The starting design is a 120-residue nanobody modelled against a GIY-YIG domain-containing protein from the Asgard group. Nothing here was measured: both the structures and the outcomes are computed predictions.

Target: MYFVYIIETEDGTYYTGMTNDLARRFQEHLSGNSKSAAYLKMHKPEYVVYMTECSTRADAMCLEQQLKKDYNLKMERIGPRRDIREVIDTELSYR

Starting nanobody: EVQLVESGGRLVRTGGSLRLSCAASGLTDSVGNTSWFRQAPGKEREVVADITRSGRFPWHADFVKGRFTISRDNAKNTVYLQMNSLKPEDTAVYYCARLSISSGIVYDHWGQGTQVTVSS

Predicted complex (target, then binder):
Amino acid sequence: MYFVYIIETEDGTYYTGMTNDLARRFQEHLSGNSKSAAYLKMHKPEYVVYMTECSTRADAMCLEQQLKKDYNLKMERIGPRRDIREVIDTELSYR
Amino acid sequence: EVQLVESGGRLVRTGGSLRLSCAASGLTDSVGNTSWFRQAPGKEREVVADITRSGRFPWHADFVKGRFTISRDNAKNTVYLQMNSLKPEDTAVYYCARLSISSGIVYDHWGQGTQVTVSS
């Protein structure tokens, strides 16, 4: 299971990523340590505004690249805000 | 291609309950999130709820939070909207929609809608 996501930062910018371990990756992004994306060290994550699941790595990589390269597509996919900490808690409760 | 069929819309009294279904047919490998939208007469469509493919991450709009619950049965390829404590303002045509992931672009699958009417 792979996730493709868009994070809204506290200063109102957007970051696109993918992962196979949502809770770990979001915890890394919140911590701002060396494993966090460089962008999210400078722009603190606050909300998940898009999140979808892909069954294959190839589908996730394809969607992530399209969202990174196509501004209009990315803006079309931005939806309701989910608090990033609540998403982490939800994922951990499934374990 | 994926086809979506909504069902379960009907007339109910205020305070009543209703469950909508969104059944998918066709090849559903790589199909992404499923959303419920509603449109009341003279109003724009608005998103009511969304759920990820696995069913693990439901989301509900604030105006239905605590009353509506989206869920997914992957064995039946069906998404549900359980609507409780219905109000006259919930009267609308309800639509389900799915994002196509296989193309990596704009989602393109909508149902034809199901009418929900809540009488006072």
């Amino acid at each position: 299971m792979y996730f493709v996501y868009i994070i809204e930062t506290e200063d109102g910018t957007y970051y696109t990523g993918m992962t196979n371990d949502l809770a770990r990756r979001f915890q890394e992004h919140l911590s701002g340590n060396s494993k966090s994306a460089a962008y999210l060290k400078m722009h603190k994550p606050e909300y998940v505004v898009y999140m979808t699941e892909c069954s294959t790595r190839a589908d996730a990589m394809c969607l992530e690249q399209q969202l990174k390269k196509d501004y209009n597509l990315k803006m079309e996919r931005i939806g309701p805000r989910r608090d990033i900490r609540e998403v982490i808690d939800t994922e951990l409760s499934y374990r | 291609e994926v086809q979506l069929v909504e069902s379960g819309g009907r007339l109910v009294r205020t305070g009543g309950s209703l469950r909508l279904s969104c059944a998918a047919s066709g090849l559903t490998d790589s199909v992404g999130n499923t959303s419920w939208f509603r449109q009341a007469p003279g109003k724009e469509r608005e998103v009511v709820a969304d759920i990820t493919r696995s069913g693990r991450f439901p989301w509900h709009a604030d105006f239905v939070k605590g009353r509506f619950t989206i869920s997914r049965d992957n064995a039946k390829n069906t998404v549900y909207l359980q609507m409780n404590s219905l109000k006259p303002e919930d009267t609308a045509v309800y639509y389900c929609a799915r994002l196509s992931i296989s193309s990596g672009i704009v989602y393109d699958h909508w149902g034809q809608g199901t009418q929900v009417t809540v009488s006072s």

Numbering runs sequentially along each chain, without an antibody scheme. The nanobody leans on the target mainly with CDR2. Its Thr52, Arg53 and Ser54 hydrogen-bond to target Glu53, its Asp50 and Arg56 form salt bridges with target Arg82 and Glu91, and its Phe57 sits between a target sheet and helices. Asn33 in CDR1 reaches a target strand, while CDR3 meets target Tyr50, Glu76 and Arg77. Each trial makes one or two swaps in the current lead, which begins as this design.

## Trial 1: Isoleucine at 55

Does G55I gain or lose affinity against the starting design? It is predicted to lose a great deal. Binder Gly55 has no stable contact with the target, yet with isoleucine there the nanobody cannot be placed reliably. Glycine allows backbone angles that branched residues resist, so the shape of CDR2 may depend on it.

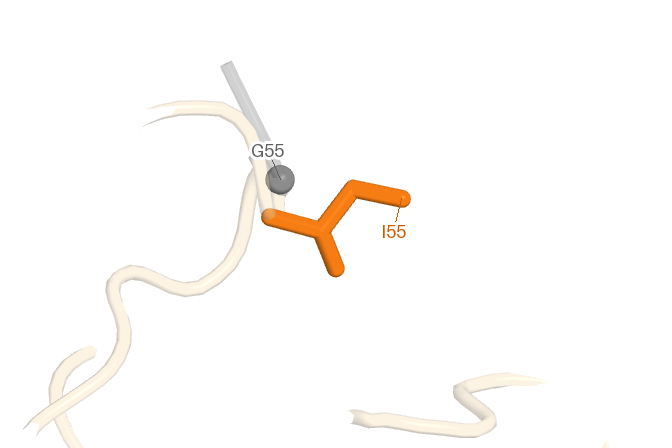
G55I, with no target residue near enough to draw; close-ups show old side chains in gray, new ones in orange and target residues in blue. These views use one predicted model apiece and draw its polar contacts as dashes; the text goes by what most predictions agree on, which may be fewer bonds.

## Trial 2: Histidine at 52

Does T52H weaken or strengthen the association? It weakens it sharply in the prediction. Binder Thr52 hydrogen-bonds to target Glu53, and the variant finds no convincing fit. Histidine can also donate a hydrogen bond, but its ring is probably too bulky here.

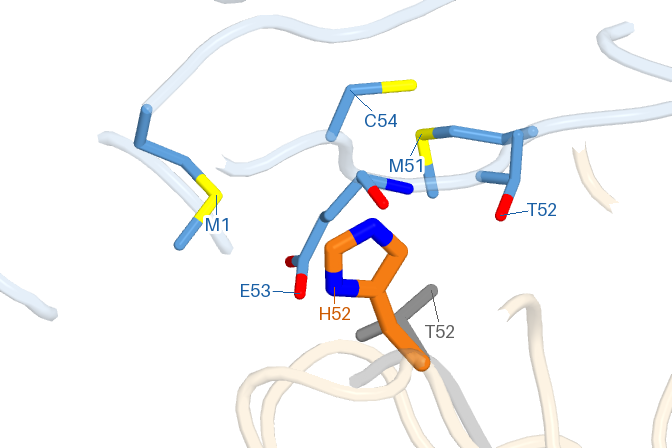
T52H laid onto the earlier pose, beside target Met51, Thr52 and Glu53.

## Trial 3: Arginine at 52, alanine at 106

Would T52R+V106A leave binding unaffected? No, predicted binding drops steeply. The swaps replace the hydroxyl that bonds to target Glu53 and trim the valine resting on target Glu76, and no dependable pose emerges. Arginine complements glutamate in charge, but size may matter more at this spot, though the alanine could share the blame.

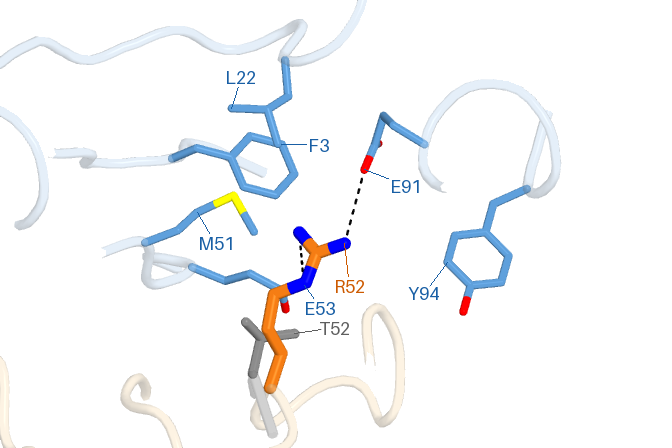
T52R among target residues including Met51, Glu53 and Glu91.

## Trial 4: Tyrosine at 52, isoleucine at 55

How does T52Y+G55I compare with the current lead? Its predicted affinity falls short, and its placement is uncertain. A large ring replaces the threonine that bonds to target Glu53, while the loop gives up its glycine. The loss is smaller than with G55I alone, which the contacts do not explain.

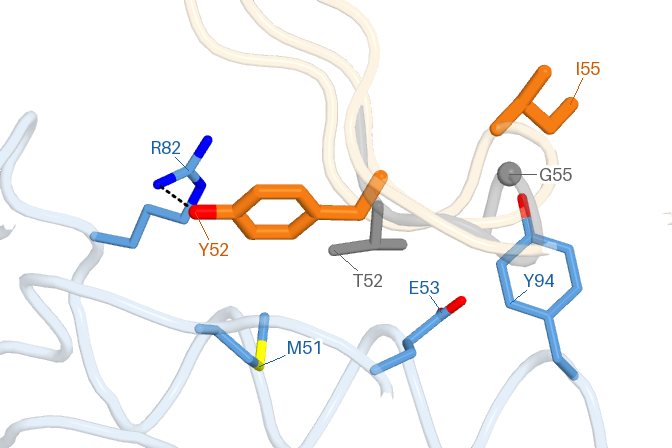
T52Y+G55I with target Met51, Glu53, Arg82 and Tyr94.

## Trial 5: Asparagine at 50, threonine at 53

Does D50N+R53T do anything to binding? Yes, it weakens modelled binding and leaves the pose unresolved. Asparagine lacks the charge that binder Asp50 offers target Arg82. Binder Arg53 holds target Glu53 through its backbone, which threonine could also do, so the salt bridge is the likelier cost, although neither swap is tested alone.

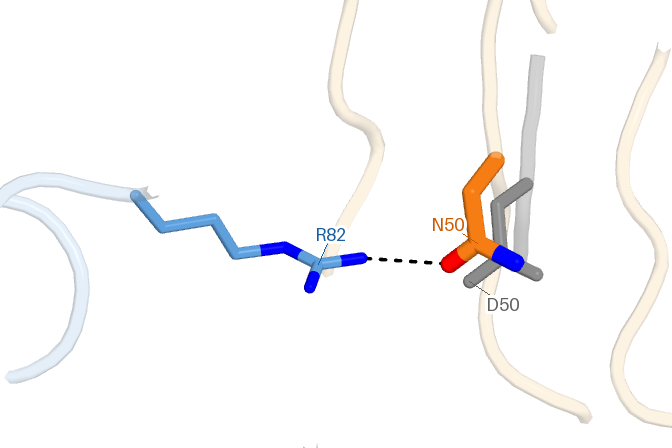
D50N beside target Arg82.

## Trial 6: Valine at 56, tyrosine at 57

What happens to affinity with R56V+F57Y? It is predicted to fall a long way, with no trustworthy pose. Binder Arg56 pairs with target Glu91 and lies against Tyr94, and valine has neither its charge nor its reach. Binder Phe57 nestles among target Phe3, Leu22, Met51, Val87, Thr90 and Glu91, a largely greasy pocket where an added hydroxyl may be hard to bury. Either swap could be responsible.

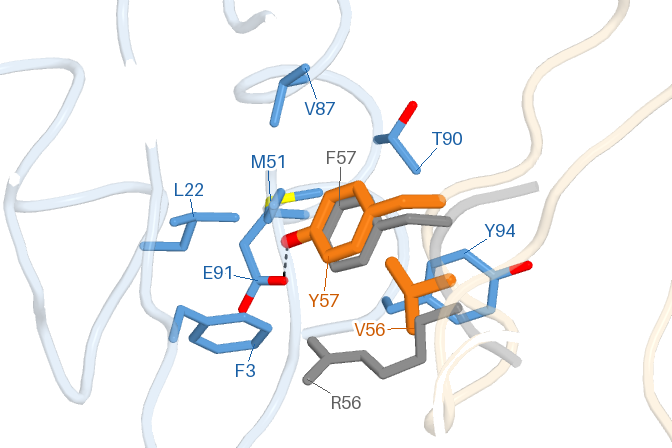
R56V+F57Y with target Phe3, Leu22, Met51, Val87, Thr90, Glu91 and Tyr94.

## Trial 7: Threonines at 31 and 107

Does V31T+Y107T gain or lose affinity? Neither: predicted affinity is about the same, and the swaps are not kept. Binder Thr31 touches target Thr52, where valine had no stable contact, while position 107 has no lasting partner before or after. The nanobody shifts, picking up target Ser55, Asp59 and Leu63 but losing the Arg82 salt bridge, a bond to Glu53 and packing on Tyr50. These changes seem to cancel.

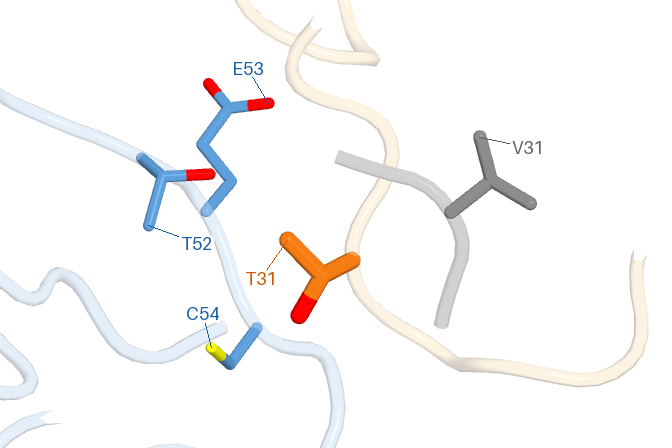
V31T beside target Thr52, Glu53 and Cys54.

## Trial 8: Proline and histidine in CDR3

Does I101P+G104H weaken or strengthen the association? It is predicted to weaken it. Binder Ile101 and Gly104 only graze the target, near Asp59 and Leu63 respectively, yet the variant has no reliable placement. Adding a proline and removing a glycine may restrict the shapes CDR3 can take.

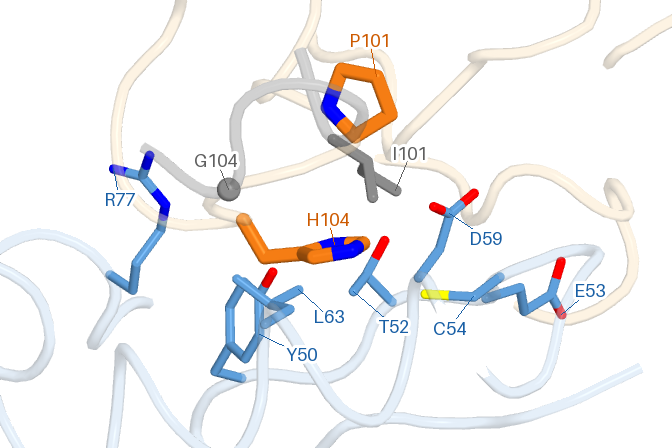
I101P+G104H laid onto the earlier pose, with target residues including Tyr50, Asp59 and Leu63.

## Trial 9: Serine at 53, tyrosine at 106

Would R53S+V106Y leave binding unaffected? No, predicted binding rises, and this becomes the current lead. Binder Ser53 keeps the backbone bond to target Glu53 and adds another through its hydroxyl, a good partner for a carboxylate. Binder Tyr106 lies against target Leu73 and Arg77, where valine touched Glu76. Both changes plausibly help, and their shares cannot be separated.

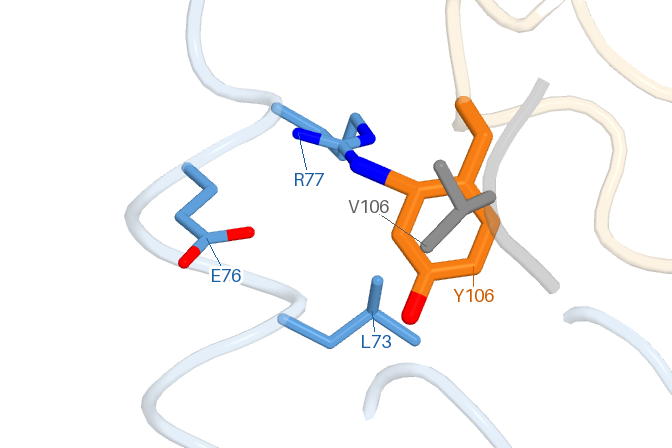
V106Y beside target Leu73, Glu76 and Arg77.

## Trial 10: Leucine at 33

How does N33L compare with the current lead? It falls far short in predicted affinity, without a settled pose. Binder Asn33 hydrogen-bonds to the backbone of target Met51 and to target Thr52. Leucine is similar in size but its side chain can make neither bond, suggesting that this strand needs a polar partner.

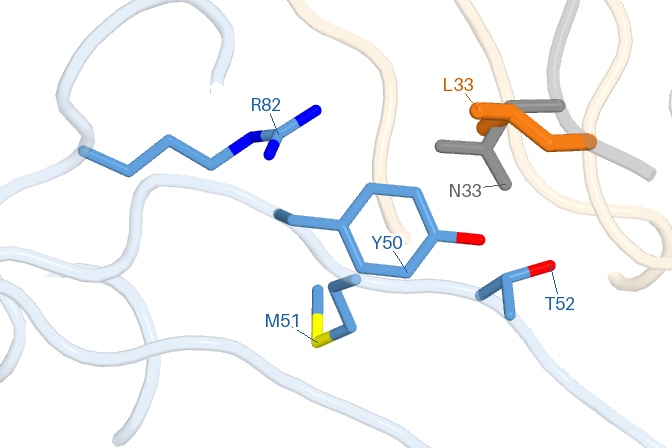
N33L with target Tyr50, Met51, Thr52 and Arg82.

## Trial 11: Two charges in CDR3

Does S102R+I105E do anything to binding? Yes, it weakens computed binding. Binder Ile105 rests on target Leu67, Leu73 and Arg77, with a backbone bond to the last, and glutamate keeps none of this. Position 102 stays unengaged. A new salt bridge from binder Asp108 to target Arg77 apparently cannot repay the lost hydrophobic contact.

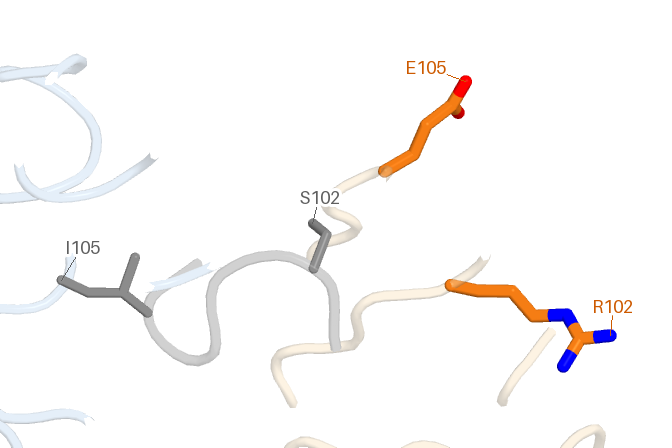
S102R+I105E with the old binder laid onto the new pose and no target residue near enough to draw.

## Trial 12: Valine at 54, arginine at 57

What happens to affinity with S54V+F57R? It plunges in the prediction, and no credible complex forms. Valine removes the hydroxyl that binder Ser54 offers target Glu53, while arginine brings a charge to the pocket lined by target Phe3, Leu22 and Met51. Either mismatch might be enough.

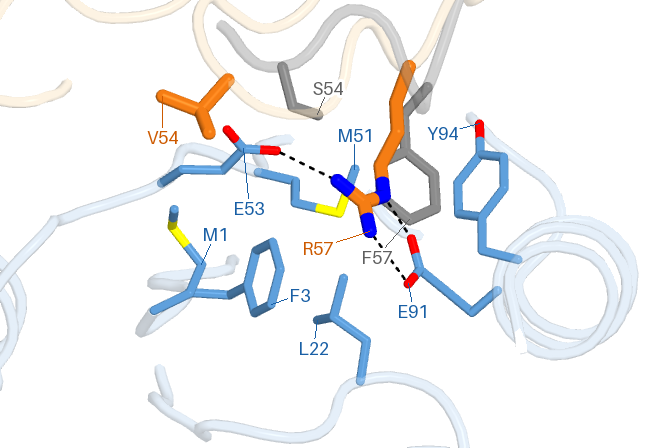
S54V+F57R with target residues including Phe3, Leu22, Met51 and Glu53.

## Trial 13: Phenylalanine at 106

Does Y106F gain or lose affinity? It gains predicted affinity and becomes the current lead. Without its hydroxyl, the ring moves from target Leu73 and Arg77 to Glu76, and the nanobody shifts. Binder Phe37 now meets target Ile78, binder Asp50 meets target Pro80, and the backbone of binder Arg56 bonds to target Tyr94. These additions seem to outweigh a lost bond to target Thr52 and some lost packing on target Glu53.

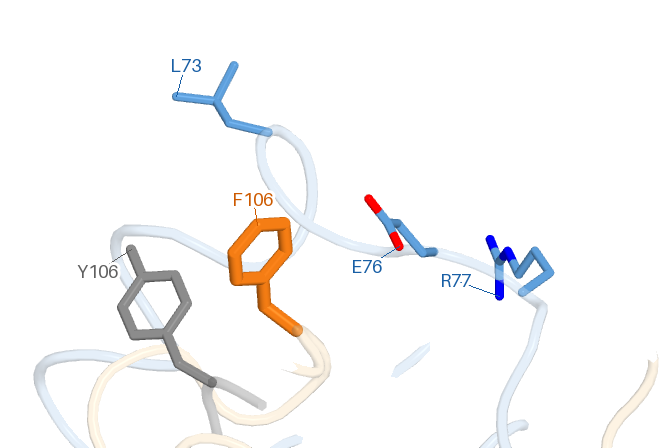
Y106F beside target Leu73, Glu76 and Arg77.

## Trial 14: Tyrosine at 51, valine at 107

Does I51Y+Y107V weaken or strengthen the association? It greatly weakens the modelled association. Binder Tyr107 by now covers target Ile78 and Gly79, which valine fails to do. Binder Ile51 only brushes target Arg82, and its replacement finds no stable partner. The nanobody moves toward target Asp59, Leu63 and Gln66, surrendering the contacts just gained on Ile78, Pro80 and Tyr94. Either swap could drive that move.

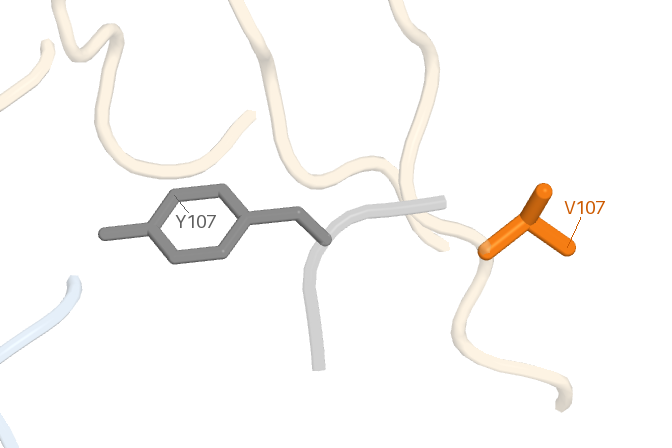
Y107V with the old binder laid onto the new pose and no target residue near enough to draw.

## Trial 15: Aromatics at 102 and 105

Would S102Y+I105W leave binding unaffected? No, predicted binding rises, and both swaps join the current lead. Binder Ile105 touches target Tyr50 and Met75, whereas tryptophan spreads across Ile6, Tyr14, Val49, Tyr50 and Arg77. Binder Ser100 gains a backbone bond to target Tyr50, and binder Phe106 lets go of target Glu76. Binder Ser102 skims target Gln66, while tyrosine there has no lasting contact. The tryptophan makes the more visible change, but a paired swap cannot assign credit.

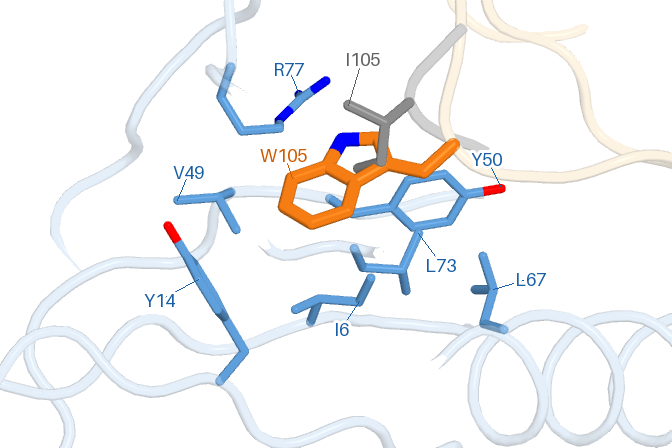
I105W among target residues including Ile6, Tyr14, Val49, Tyr50 and Arg77.

## Trial 16: Leucine at 55, arginine at 104

How does G55L+G104R compare with the current lead? Its predicted affinity is far lower, and its pose is undetermined. Binder Gly55 lightly touches target Tyr94, and binder Gly104 does the same to target Tyr50 and Leu67. As with earlier swaps at these glycines, the loops may lack the room or flexibility for large side chains.

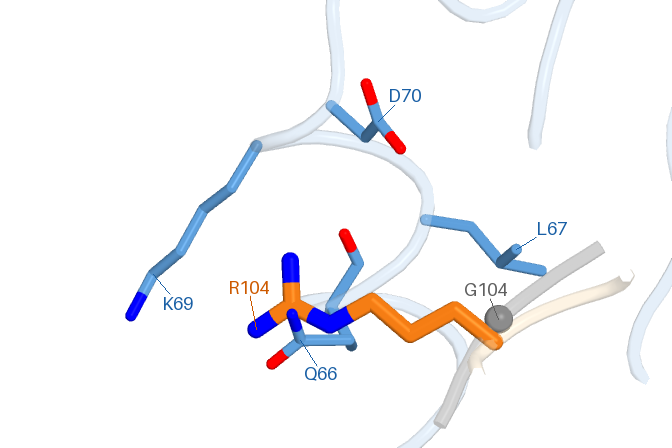
G104R laid onto the earlier pose, near target Gln66, Leu67, Lys69 and Asp70.

## Trial 17: Valine at 101, threonine at 107

Does I101V+Y107T do anything to binding? Yes, it weakens predicted binding severely. Binder Val101 settles on target Leu63, which isoleucine only grazed, but binder Thr107 loses the tyrosine's hold on target Ile78 and Gly79. The pose shifts, and binder Phe37, Val47 and Asp50 lose packing along target Ile78 to Pro80. Y107T was tolerated alongside V31T in trial 7, perhaps because the tyrosine had not yet engaged this loop.

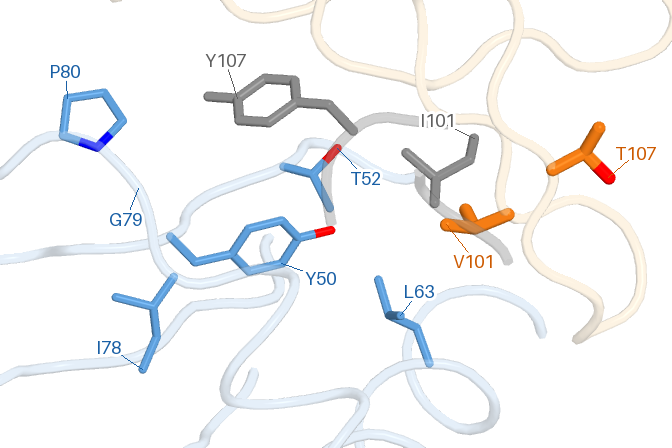
I101V+Y107T with target residues including Leu63, Ile78, Gly79 and Pro80.

## Trial 18: Isoleucine at 105

What happens to affinity with W105I? It holds about steady in the prediction, so the current lead keeps its tryptophan. Isoleucine touches just Tyr50 and Leu73 on the target, and some packing on Ile78 and the backbone bond to Tyr50 disappear. In exchange, binder Asn33 bonds to target Thr52, and binder Ile101 meets target Cys54 and Asp59. Tryptophan therefore looks dispensable, and binder Tyr102 may have contributed in trial 15, though its contacts do not show how.

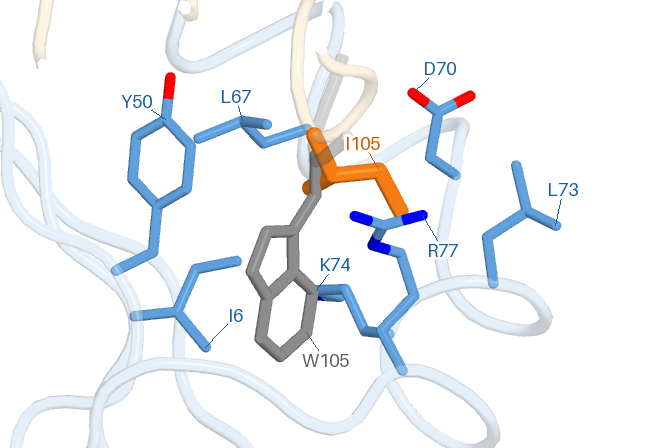
W105I among target residues including Ile6, Tyr50, Leu67, Leu73 and Arg77.

## What this target wants

The best design overall comes from trial 15. It carries R53S+S102Y+I105W+V106F and is predicted to bind far better than the start, with a confidently modelled interface.

Final nanobody: EVQLVESGGRLVRTGGSLRLSCAASGLTDSVGNTSWFRQAPGKEREVVADITSSGRFPWHADFVKGRFTISRDNAKNTVYLQMNSLKPEDTAVYYCARLSIYSGWFYDHWGQGTQVTVSS

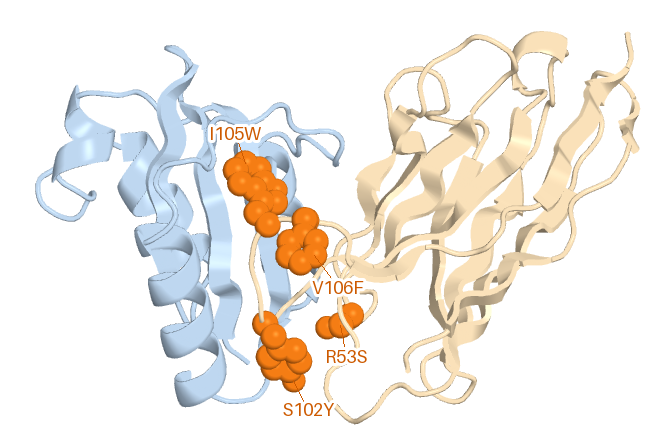
The final complex, with the target pale blue, the binder pale orange and side chains that differ from the start as orange spheres.

The predictions favor a binder anchored by CDR2. Small hydroxyl side chains at binder positions 52, 53 and 54 surround target Glu53, and binder Phe57 fills the hydrophobic pocket. An acid at 50 and a base at 56 pair with target Arg82 and Glu91, while binder Trp59 lies along target Pro80 to Arg82. In CDR1, Asn33 supplies a polar partner for the target's strand.

In CDR3, the predictions favor a hydrophobic residue at 105, either tryptophan or isoleucine, and phenylalanine over tyrosine at 106. In the final pose they also favor Tyr107, which joins framework Phe37, Val47 and Trp110 around target Ile78 and Gly79.

They argue against bulk at binder position 52, a greasy residue at 33 and a large replacement for Gly55. With less certainty, since these swaps came in pairs, they also disfavor charge at 57 or 105, removing either salt bridge, and stiffening or crowding CDR3 at 101 and 104.